# Fitting a minibinder to a strand edge and helix of gluconokinase

The exposed edge of a β-strand offers backbone hydrogen bonds, but a binder that pairs with it must also suit the side chains nearby. On gluconokinase from Hypocreales, those belong to a loop and a helix that each mix charged and hydrophobic groups. The chemical problem is to cover the greasy surfaces without stranding the charges beside them.

Target sequence: MAASPTSTNGNTSSVNGENGRKSTDGQQSWILFISGPTGSGKSSIAEFLASNLKARFIEGDDLHPKTNIEKMHRGEALTDQDRQGWLEAINEQATAFNKDKEQSPNHHHLIITCSALKRAHRDVLRESCLKAGYSLVHFFFLDAPEAELKRRTEARKNHFAKANLVHSQFEALERPRIDEYDATIISVVPPLESVQNDTLNVALQLINRR

Starting minibinder, 70 residues: MWLIRTPEELFEVLREARERGEPPVPLVIIHGGEPYFLNLDKEEYNEILEKYEPSEDGFEKILRELLRRQ

Folding the sequences together gives this model.
């Protein structure tokens, strides 16, 4: 059996001339965060994008410690301390994902849902992902009036507890500012299919702009 | 940046930017199903607010003018 002569060895010397780039210059990875308050449809958008862009989807809420999950089920707001460990876990996951590029046919691209309601949260995520080597880091921040999101959560069981969560999230909400060039604010008041398509089309242009 | 689908959304975003004095203003405008990335300086968004109304006809004229300047 011949050694893998497919010349996939990345020709490290000829590629590594300019900067700290890896031998995967032709296979750059991107990460998209789907952000916004509870009830905005983050998972639906992320699943749609992941399927159409052939990217790995990670539900950021799955990385919360159990105590945070229990607080949210009670309708209790998370503190900044509660979120610190969570954001660190997200950053560790994204960094590990980008380092493990040996499965080249799988496209090392990542989509993560994460409310990231405050500027400081987005700053921590963007800085870590850029340091990890992602060539594109972008936030799609899903936006709707508080009343609309309360209305959506009232269609579910335990809507009182979730309505309290919606309110506390709006008190903490810091929509992306104009100097956050890596964030696109998308109203989710239109039908889901329209939001899905608009988000996908924007993502495709961002990915293809180089 | 804001994703803009309607004339009303455009004017709302530009009025807020003028009040805050924040140039440039990056936008993504959806027109005909296609996203257009624009970055408006203070002169451009003030001109839009003074010269046009939030209507569909005005919106198309605004977009054509901005794309021509690129």
């Amino acid at each position: 059996m011949a050694a893998s002569p497919t010349s996939t060895n990345g020709n490290t010397s000829s590629v590594n001339g300019e900067n700290g780039r890896k031998s995967t210059d032709g296979q750059q990875s991107w990460i998209l965060f789907i952000s916004g308050p509870t009830g905005s449809g983050k998972s639906s958008i992320a699943e749609f994008l992941a399927s159409n862009l052939k990217a790995r989807f990670i539900e950021g809420d799955d990385l919360h410690p159990k105590t945070n999950i229990e607080k949210m089920h009670r309708g209790e707001a998370l503190t900044d301390q509660d979120r610190q460990g969570w954001l660190e876990a997200i950053n560790e996951q994204a960094t590990a994902f980008n380092k493990d590029k040996e499965q080249s046919p799988n496209h090392h691209h990542l989509i993560i849902t994460c409310s990231a309601l405050k500027r400081a949260h987005r700053d921590v995520l963007r800085e870590s992902c850029l340091k990890a080597g992602y060539s594109l880091v972008h936030f799609f921040f899903l936006d709707a009036p508080e009343a609309e999101l309360k209305r959506r959560t009232e269609a579910r069981k335990n809507h009182f507890a979730k309505a309290n969560l919606v309110h506390s999230q709006f008190e903490a909400l810091e929509r992306p500012r104009i100097d956050e060039y890596d964030a696109t604010i998308i109203s989710v008041v239109p039908p889901l299919e329209s939001v899905q398509n608009d988000t996908l089309n924007v993502a495709l242009q961002l990915i293809n702009r180089r | 940046m804001w994703l803009i689908r309607t004339p009303e959304e455009l004017f709302e975003v530009l009025r807020e930017a003028r009040e805050r004095g924040e140039p440039p203003v990056p936008l993504v405008i959806i027109h005909g199903g296609e996203p257009y990335f624009l970055n408006l300086d203070k002169e451009e968004y003030n001109e839009i607010l003074e010269k046009y109304e939030p209507s569909e006809d005005g919106f198309e004229k605004i977009l054509r003018e901005l794309l021509r300047r690129q």

All structures and binding changes described here are computed predictions, unconfirmed by measurement.

In the starting model, binder M1 and L3 pair with the target strand at A183 and I185, while binder R5 forms a salt bridge with target D198. Binder E22, V25 and P26 gather around the target loop bearing R177 and I178. Binder I30, G33, P35 and F37 line the target helix from D198 to L206. Each variant is built on the running best, initially this design, and compared with it.

## The second strand and its preceding loop

If the binder takes on P26L and I30H, its engagement with the target is predicted to be severely impaired. Binder P26 originally rests against target I178 and Y181, and binder I30 against target D198, but the variant has no reliably modelled binding position. Losing proline's backbone restraint or adding a polar ring beside the helix could each be responsible. The starting design stays.

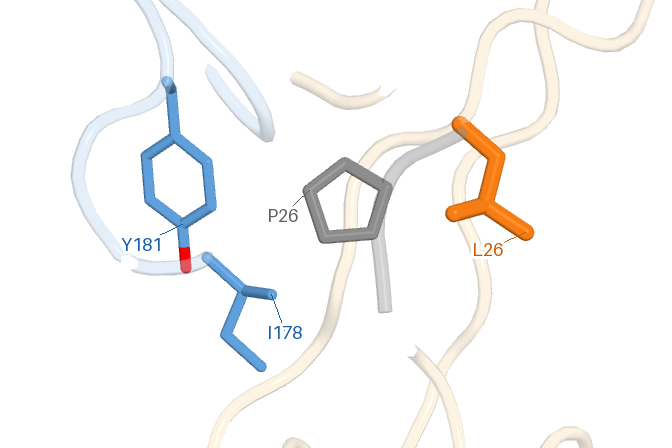
Binder P26L beside target I178 and Y181, with the old side chain in gray, the new one in orange and target residues in blue. These views use one predicted model apiece and draw its polar contacts as dashes; a bond that most other predictions lack is treated as absent in the text.

The bottom line on E22D and I30M is improved predicted binding. The shorter acid at binder position 22 keeps contact with target I178 but gives up the salt bridge to R177. Binder M30 lies against target D198, as isoleucine did. A flexible, unbranched methionine may fit the helix more comfortably, though the contacts do not explain the gain. Both replacements enter the running best.

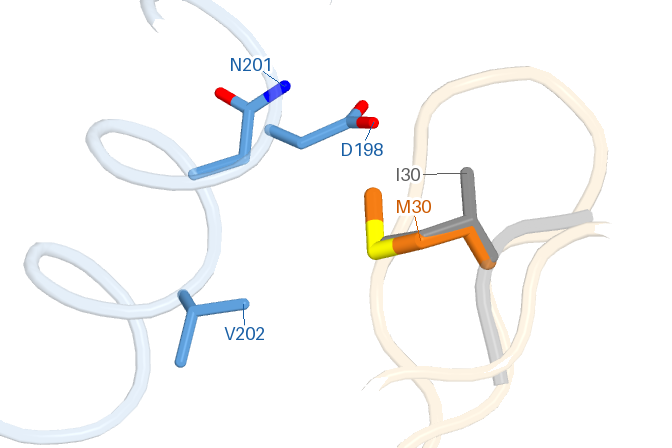
Binder I30M beside target D198, N201 and V202.

## Across the binder's sheet

The predicted effect of W2K and P35V on binding, judged against the running best, is a reduction. Binder W2 covers target R175 and I185, whereas lysine only grazes I185. Binder V35 keeps proline's packing against the helix but loses the backbone hydrogen bond to target Q205. Among other shifts, the bond from binder G33 to target N201 disappears, suggesting an altered seat on the helix. Neither replacement is kept.

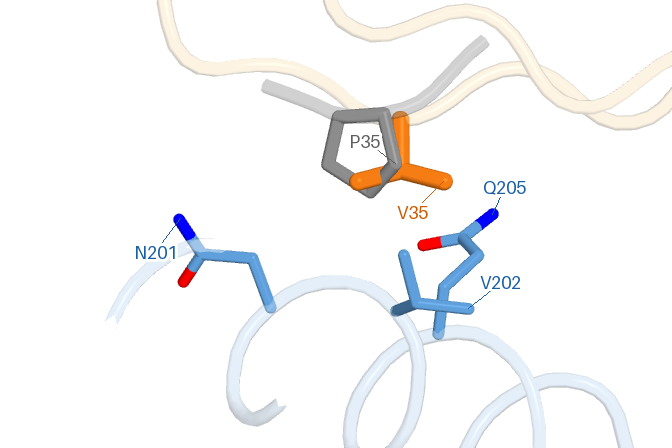
Binder P35V beside target N201, V202 and Q205.

For the variant with V25G and M30I, computed affinity is far lower than for the running best. The contacts say little about why: binder position 25 still brushes target I178, and position 30 still meets target D198. Glycine may loosen the second strand, and restoring isoleucine may undo part of the earlier gain. The variant is set aside.

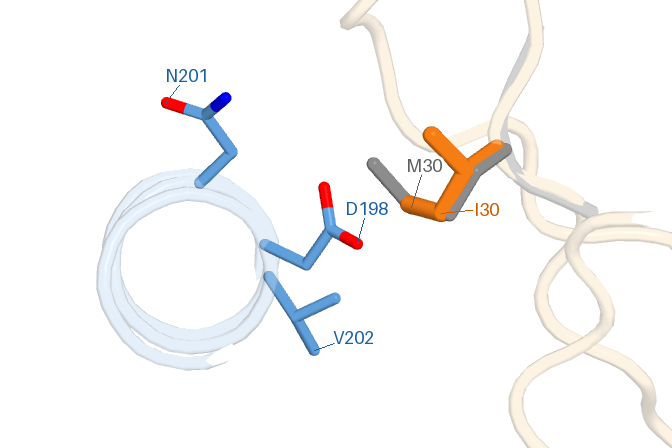
Binder M30I beside target D198, N201 and V202.

With P35D and F37L applied, binding is expected to be greatly reduced. In the running best, these third-strand residues together cover target N201, V202, Q205 and L206; the variant cannot be placed with confidence. A carboxylate near target V202 would plausibly be costly to strip of water, and leucine offers less surface than phenylalanine. Both are dropped.

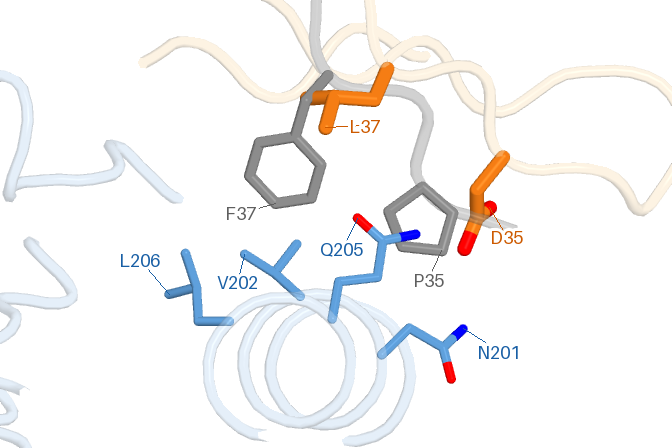
Binder P35D and F37L beside target N201, V202, Q205 and L206.

The variant with V25E and V28I, modelled against the target, shows a large loss in affinity. Yet binder E25 makes fuller contact with target I178 than valine did, and binder I28 lies against target T184 and V202, where V28 only skimmed V202. Meanwhile, binder F37 loses target V202. Crowding, or a charge against the hydrophobic I178, may outweigh the added packing. The running best stands.

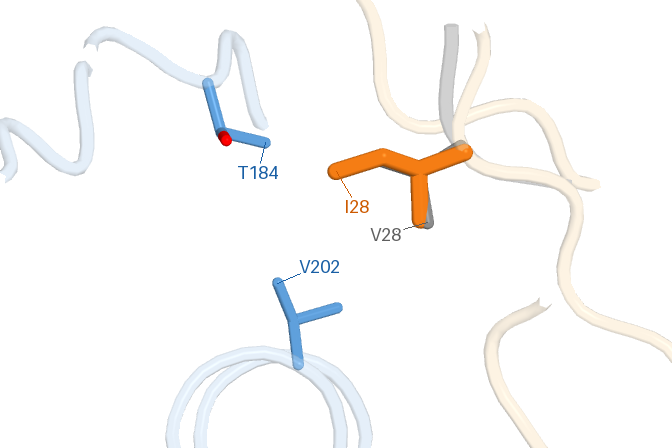
Binder V28I beside target T184 and V202.

If the binder takes on R20K and M30F, its modelled engagement is sharply impaired. Binder R20, in the first helix, has no lasting target contact in the running best, while M30 sits against target D198. The variant yields no dependable complex. A rigid ring fitting poorly at position 30 is a reasonable suspicion, but lysine's role is not separated from it. Neither is kept.

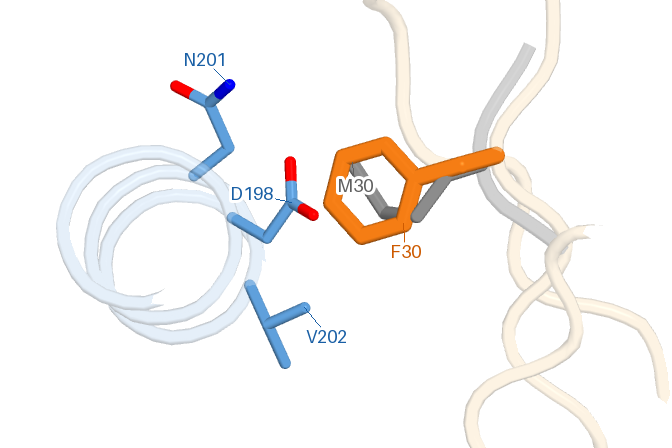
Binder M30F beside target D198, N201 and V202.

For L3M and F37V, the bottom line is much poorer predicted binding. Binder L3 pairs with the backbone of target I185 and leans on I186, while binder F37 covers target V202, Q205 and L206. No trustworthy arrangement emerges for the variant, perhaps because the strand and helix contacts are disturbed together. It is discarded.

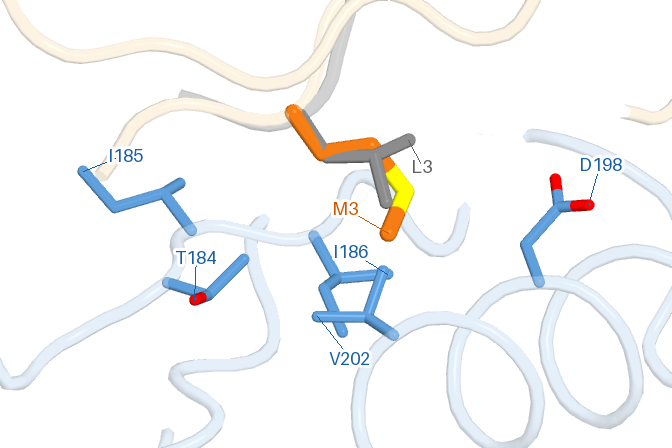
Binder L3M beside target T184, I185, I186, D198 and V202.

Judged against the running best, the computed effect of R20E and P35V is a large reduction in binding. Binder E20, like arginine, finds no steady partner. Binder V35 lacks proline's contact with target V202, and the backbone hydrogen bonds to target N201 and Q205 vanish again. Binder D22 also leaves target I178, and new packing elsewhere does not appear to compensate. The recurring bond losses suggest that valine suits position 35 poorly. Neither replacement advances.

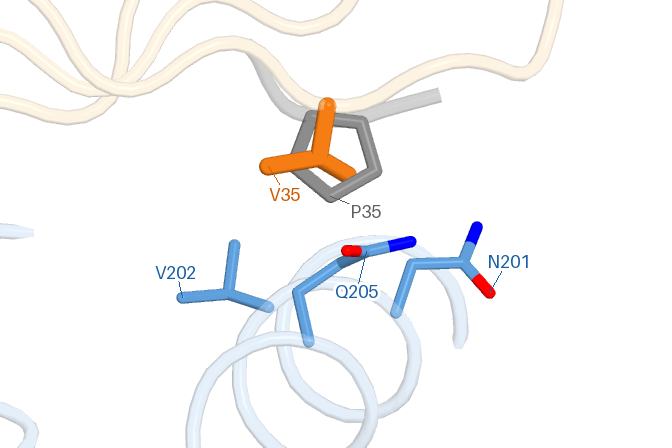
Binder P35V with target helix residues N201, V202 and Q205.

With W2T and H31Y, predicted affinity is similar to that of the running best. Binder T2 gives up tryptophan's packing on target R175 and only brushes I185. Binder position 31 has no stable target contact before or after, and binder P35 loses its hydrogen bond to target Q205. The large tryptophan seems dispensable, unless tyrosine masks its loss. The running best is unchanged.

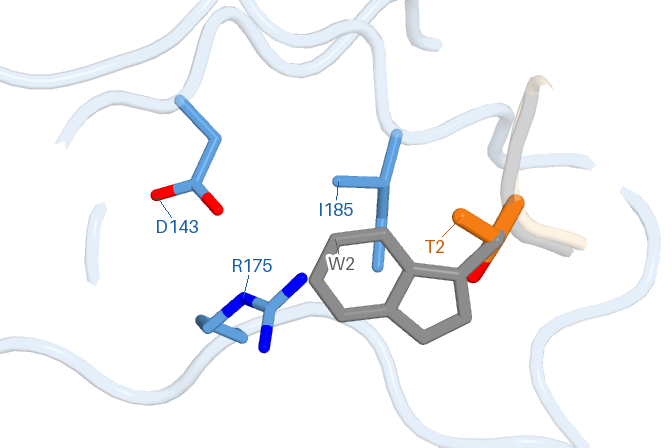
Binder W2T beside target D143, R175 and I185.

With P35E and F37S applied, binding is predicted to fall steeply. The proline and phenylalanine rings that cover the target helix give way to an acid and a small hydroxyl-bearing side chain, and the binder's placement becomes uncertain. Such polar groups are probably poor partners for target V202 and L206. Both are dropped.

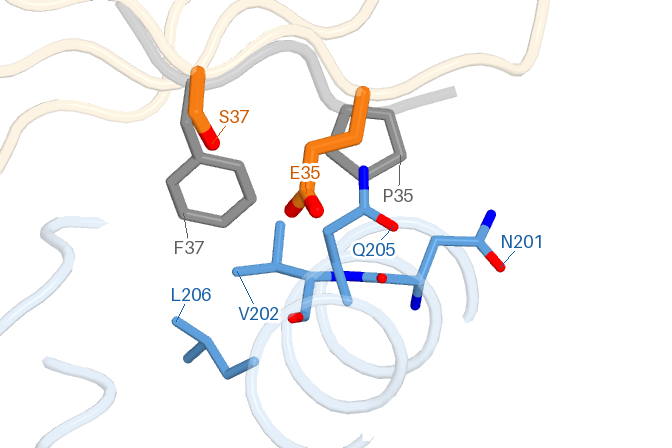
Binder P35E and F37S, laid onto the earlier design's pose, beside target N201, V202, Q205 and L206.

The variant with W2T and L38F shows a gain in computed affinity. Binder T2 again trades tryptophan's packing for a light touch on target I185. Binder position 38 has no steady target contact as either residue, and its neighbour F37 loses target V202, so the contacts leave the gain unexplained. Since W2T with H31Y is neutral, F38 may help, perhaps within the binder's own fold, but it is never tested alone. Both replacements join the running best.

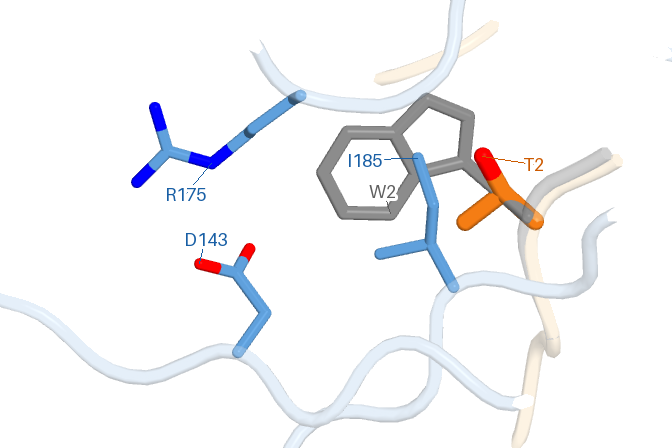
Binder W2T with target residues D143, R175 and I185.

## The target's R177 loop and D198 helix

If the binder takes on R20L and P24I, its engagement is predicted to be enhanced. Binder L20 lightly touches target R177, where arginine had no steady contact, and binder I24 grazes target I178 as proline did. Binder D22 now forms a salt bridge with R177. Removing a nearby positive charge may favor that pairing, as may the changed backbone at position 24. Both are carried forward.

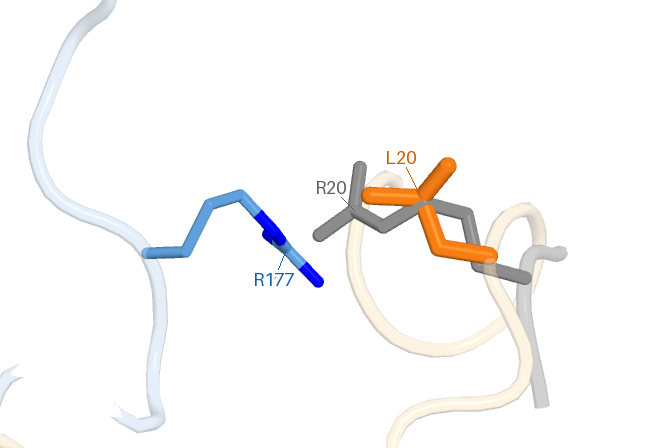
Binder R20L beside target R177.

The bottom line on P35Y and N46L is that predicted binding is essentially unaffected. Binder Y35 retains target N201 and V202, leaves Q205, and both packs against and hydrogen-bonds to D198. Binder L3 also reaches D198, but binder M30 loses it and G33 loses its bond to N201. Position 46, in the binder's second helix, makes no steady target contact either way. Gains and losses may cancel, and the running best stays.

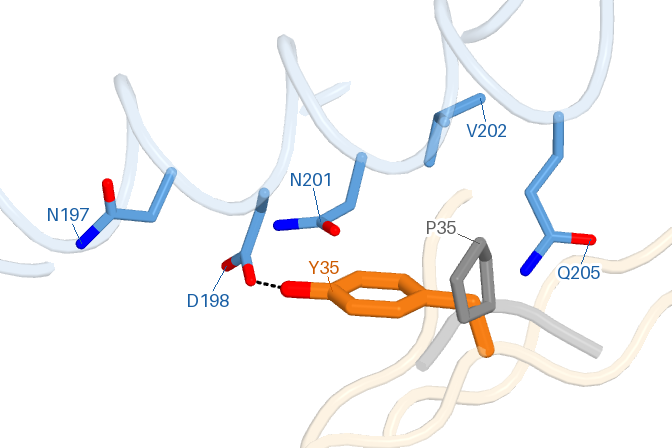
Binder P35Y beside target N197, D198, N201, V202 and Q205.

The modelled effect of L20E and P35Y on binding is a reduction. Tyrosine brings the same exchange of contacts as before, which points suspicion at E20, although N46L is also absent here. Like leucine, the glutamate only grazes target R177, and it forms no salt bridge. Opposite charges in the same neighbourhood do not necessarily pair. The variant is set aside.

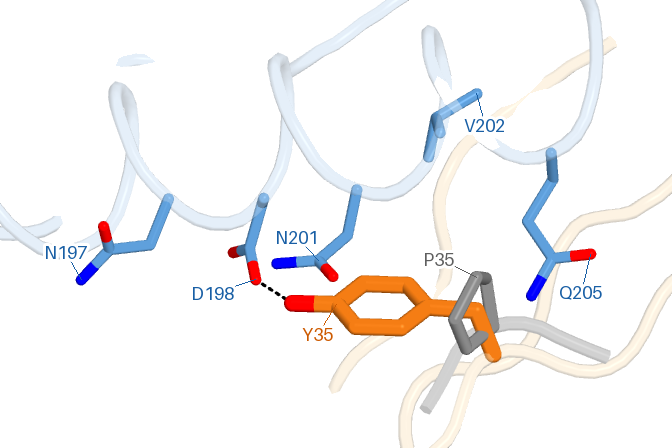
Binder P35Y, with the old binder laid onto the new pose, beside target N197, D198, N201, V202 and Q205.

For D22R and G33N, predicted affinity is far lower than for the running best. Reversing the charge at binder position 22 removes the salt bridge to target R177 and leaves only slight contact with I178. Binder N33 loses glycine's backbone hydrogen bond to target N201, and binder R5 loses its bond to target S187. Charge repulsion and a loop shape that favors glycine are both plausible causes. Neither replacement is kept.

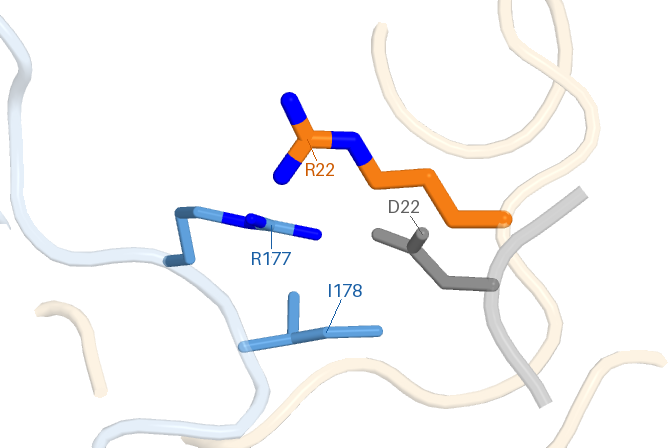
Binder D22R beside target R177 and I178.

With M30I and F37Y applied, binding is expected to be strongly reduced. Binder I30 still meets target D198, but binder Y37 keeps only Q205, losing target L206. Binder P35 comes away from target N201 and V202, and binder G33 loses its hydrogen bond. The branched isoleucine, the added hydroxyl or both may unsettle the sheet against the helix. This variant is also dropped.

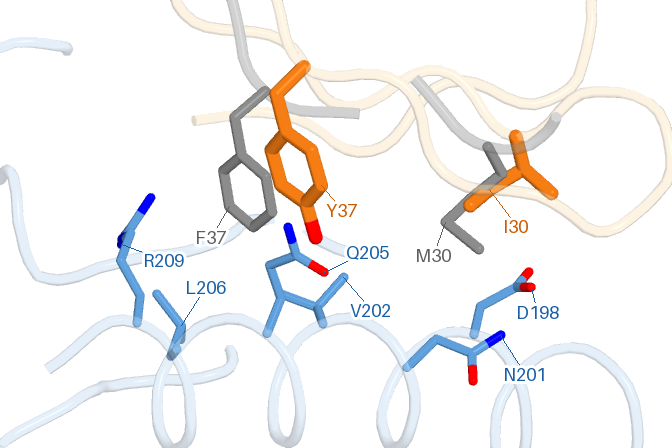
Binder F37Y and M30I beside target D198, N201, V202, Q205, L206 and R209.

## The whole interface

The best design overall carries W2T, R20L, E22D, P24I, I30M and L38F. It is predicted to bind far better than the starting design, and its interface is modelled with confidence.

Final sequence: MTLIRTPEELFEVLREARELGDPIVPLVIMHGGEPYFFNLDKEEYNEILEKYEPSEDGFEKILRELLRRQ

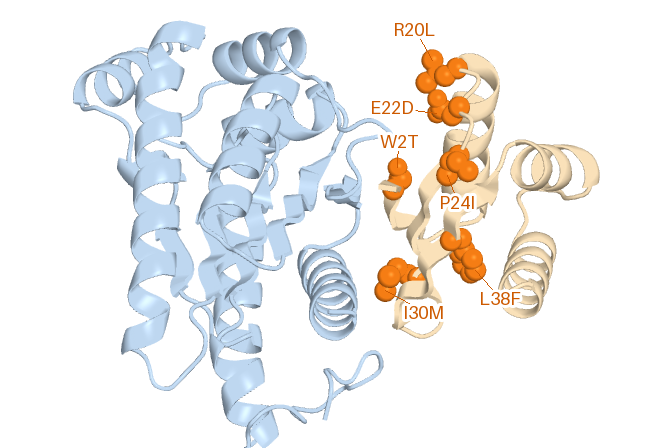
The whole final complex, with the target in pale blue, the binder in pale orange and side chains that differ from the start as orange spheres.

The predictions favor a binder that pairs with the target strand through the backbones of M1 and L3, with R5 bridging to target D198 and bonding to the backbone of S187. Position 2 needs no large ring. At the target loop, they favor an acid at binder position 22 facing R177, with binder P23 and P26 against I178, and leucine and isoleucine nearby at positions 20 and 24.

Along the target helix, they favor a flexible methionine at binder position 30, glycine at 33, proline at 35 (where tyrosine appears tolerable) and phenylalanine at 37. They argue against a positive charge at 22, glutamate at 20, valine or an acid at 35, and smaller or more polar side chains at 37, as well as isoleucine or a ring at 30. Because every variant changes two residues, these preferences are inferences from pairs of replacements.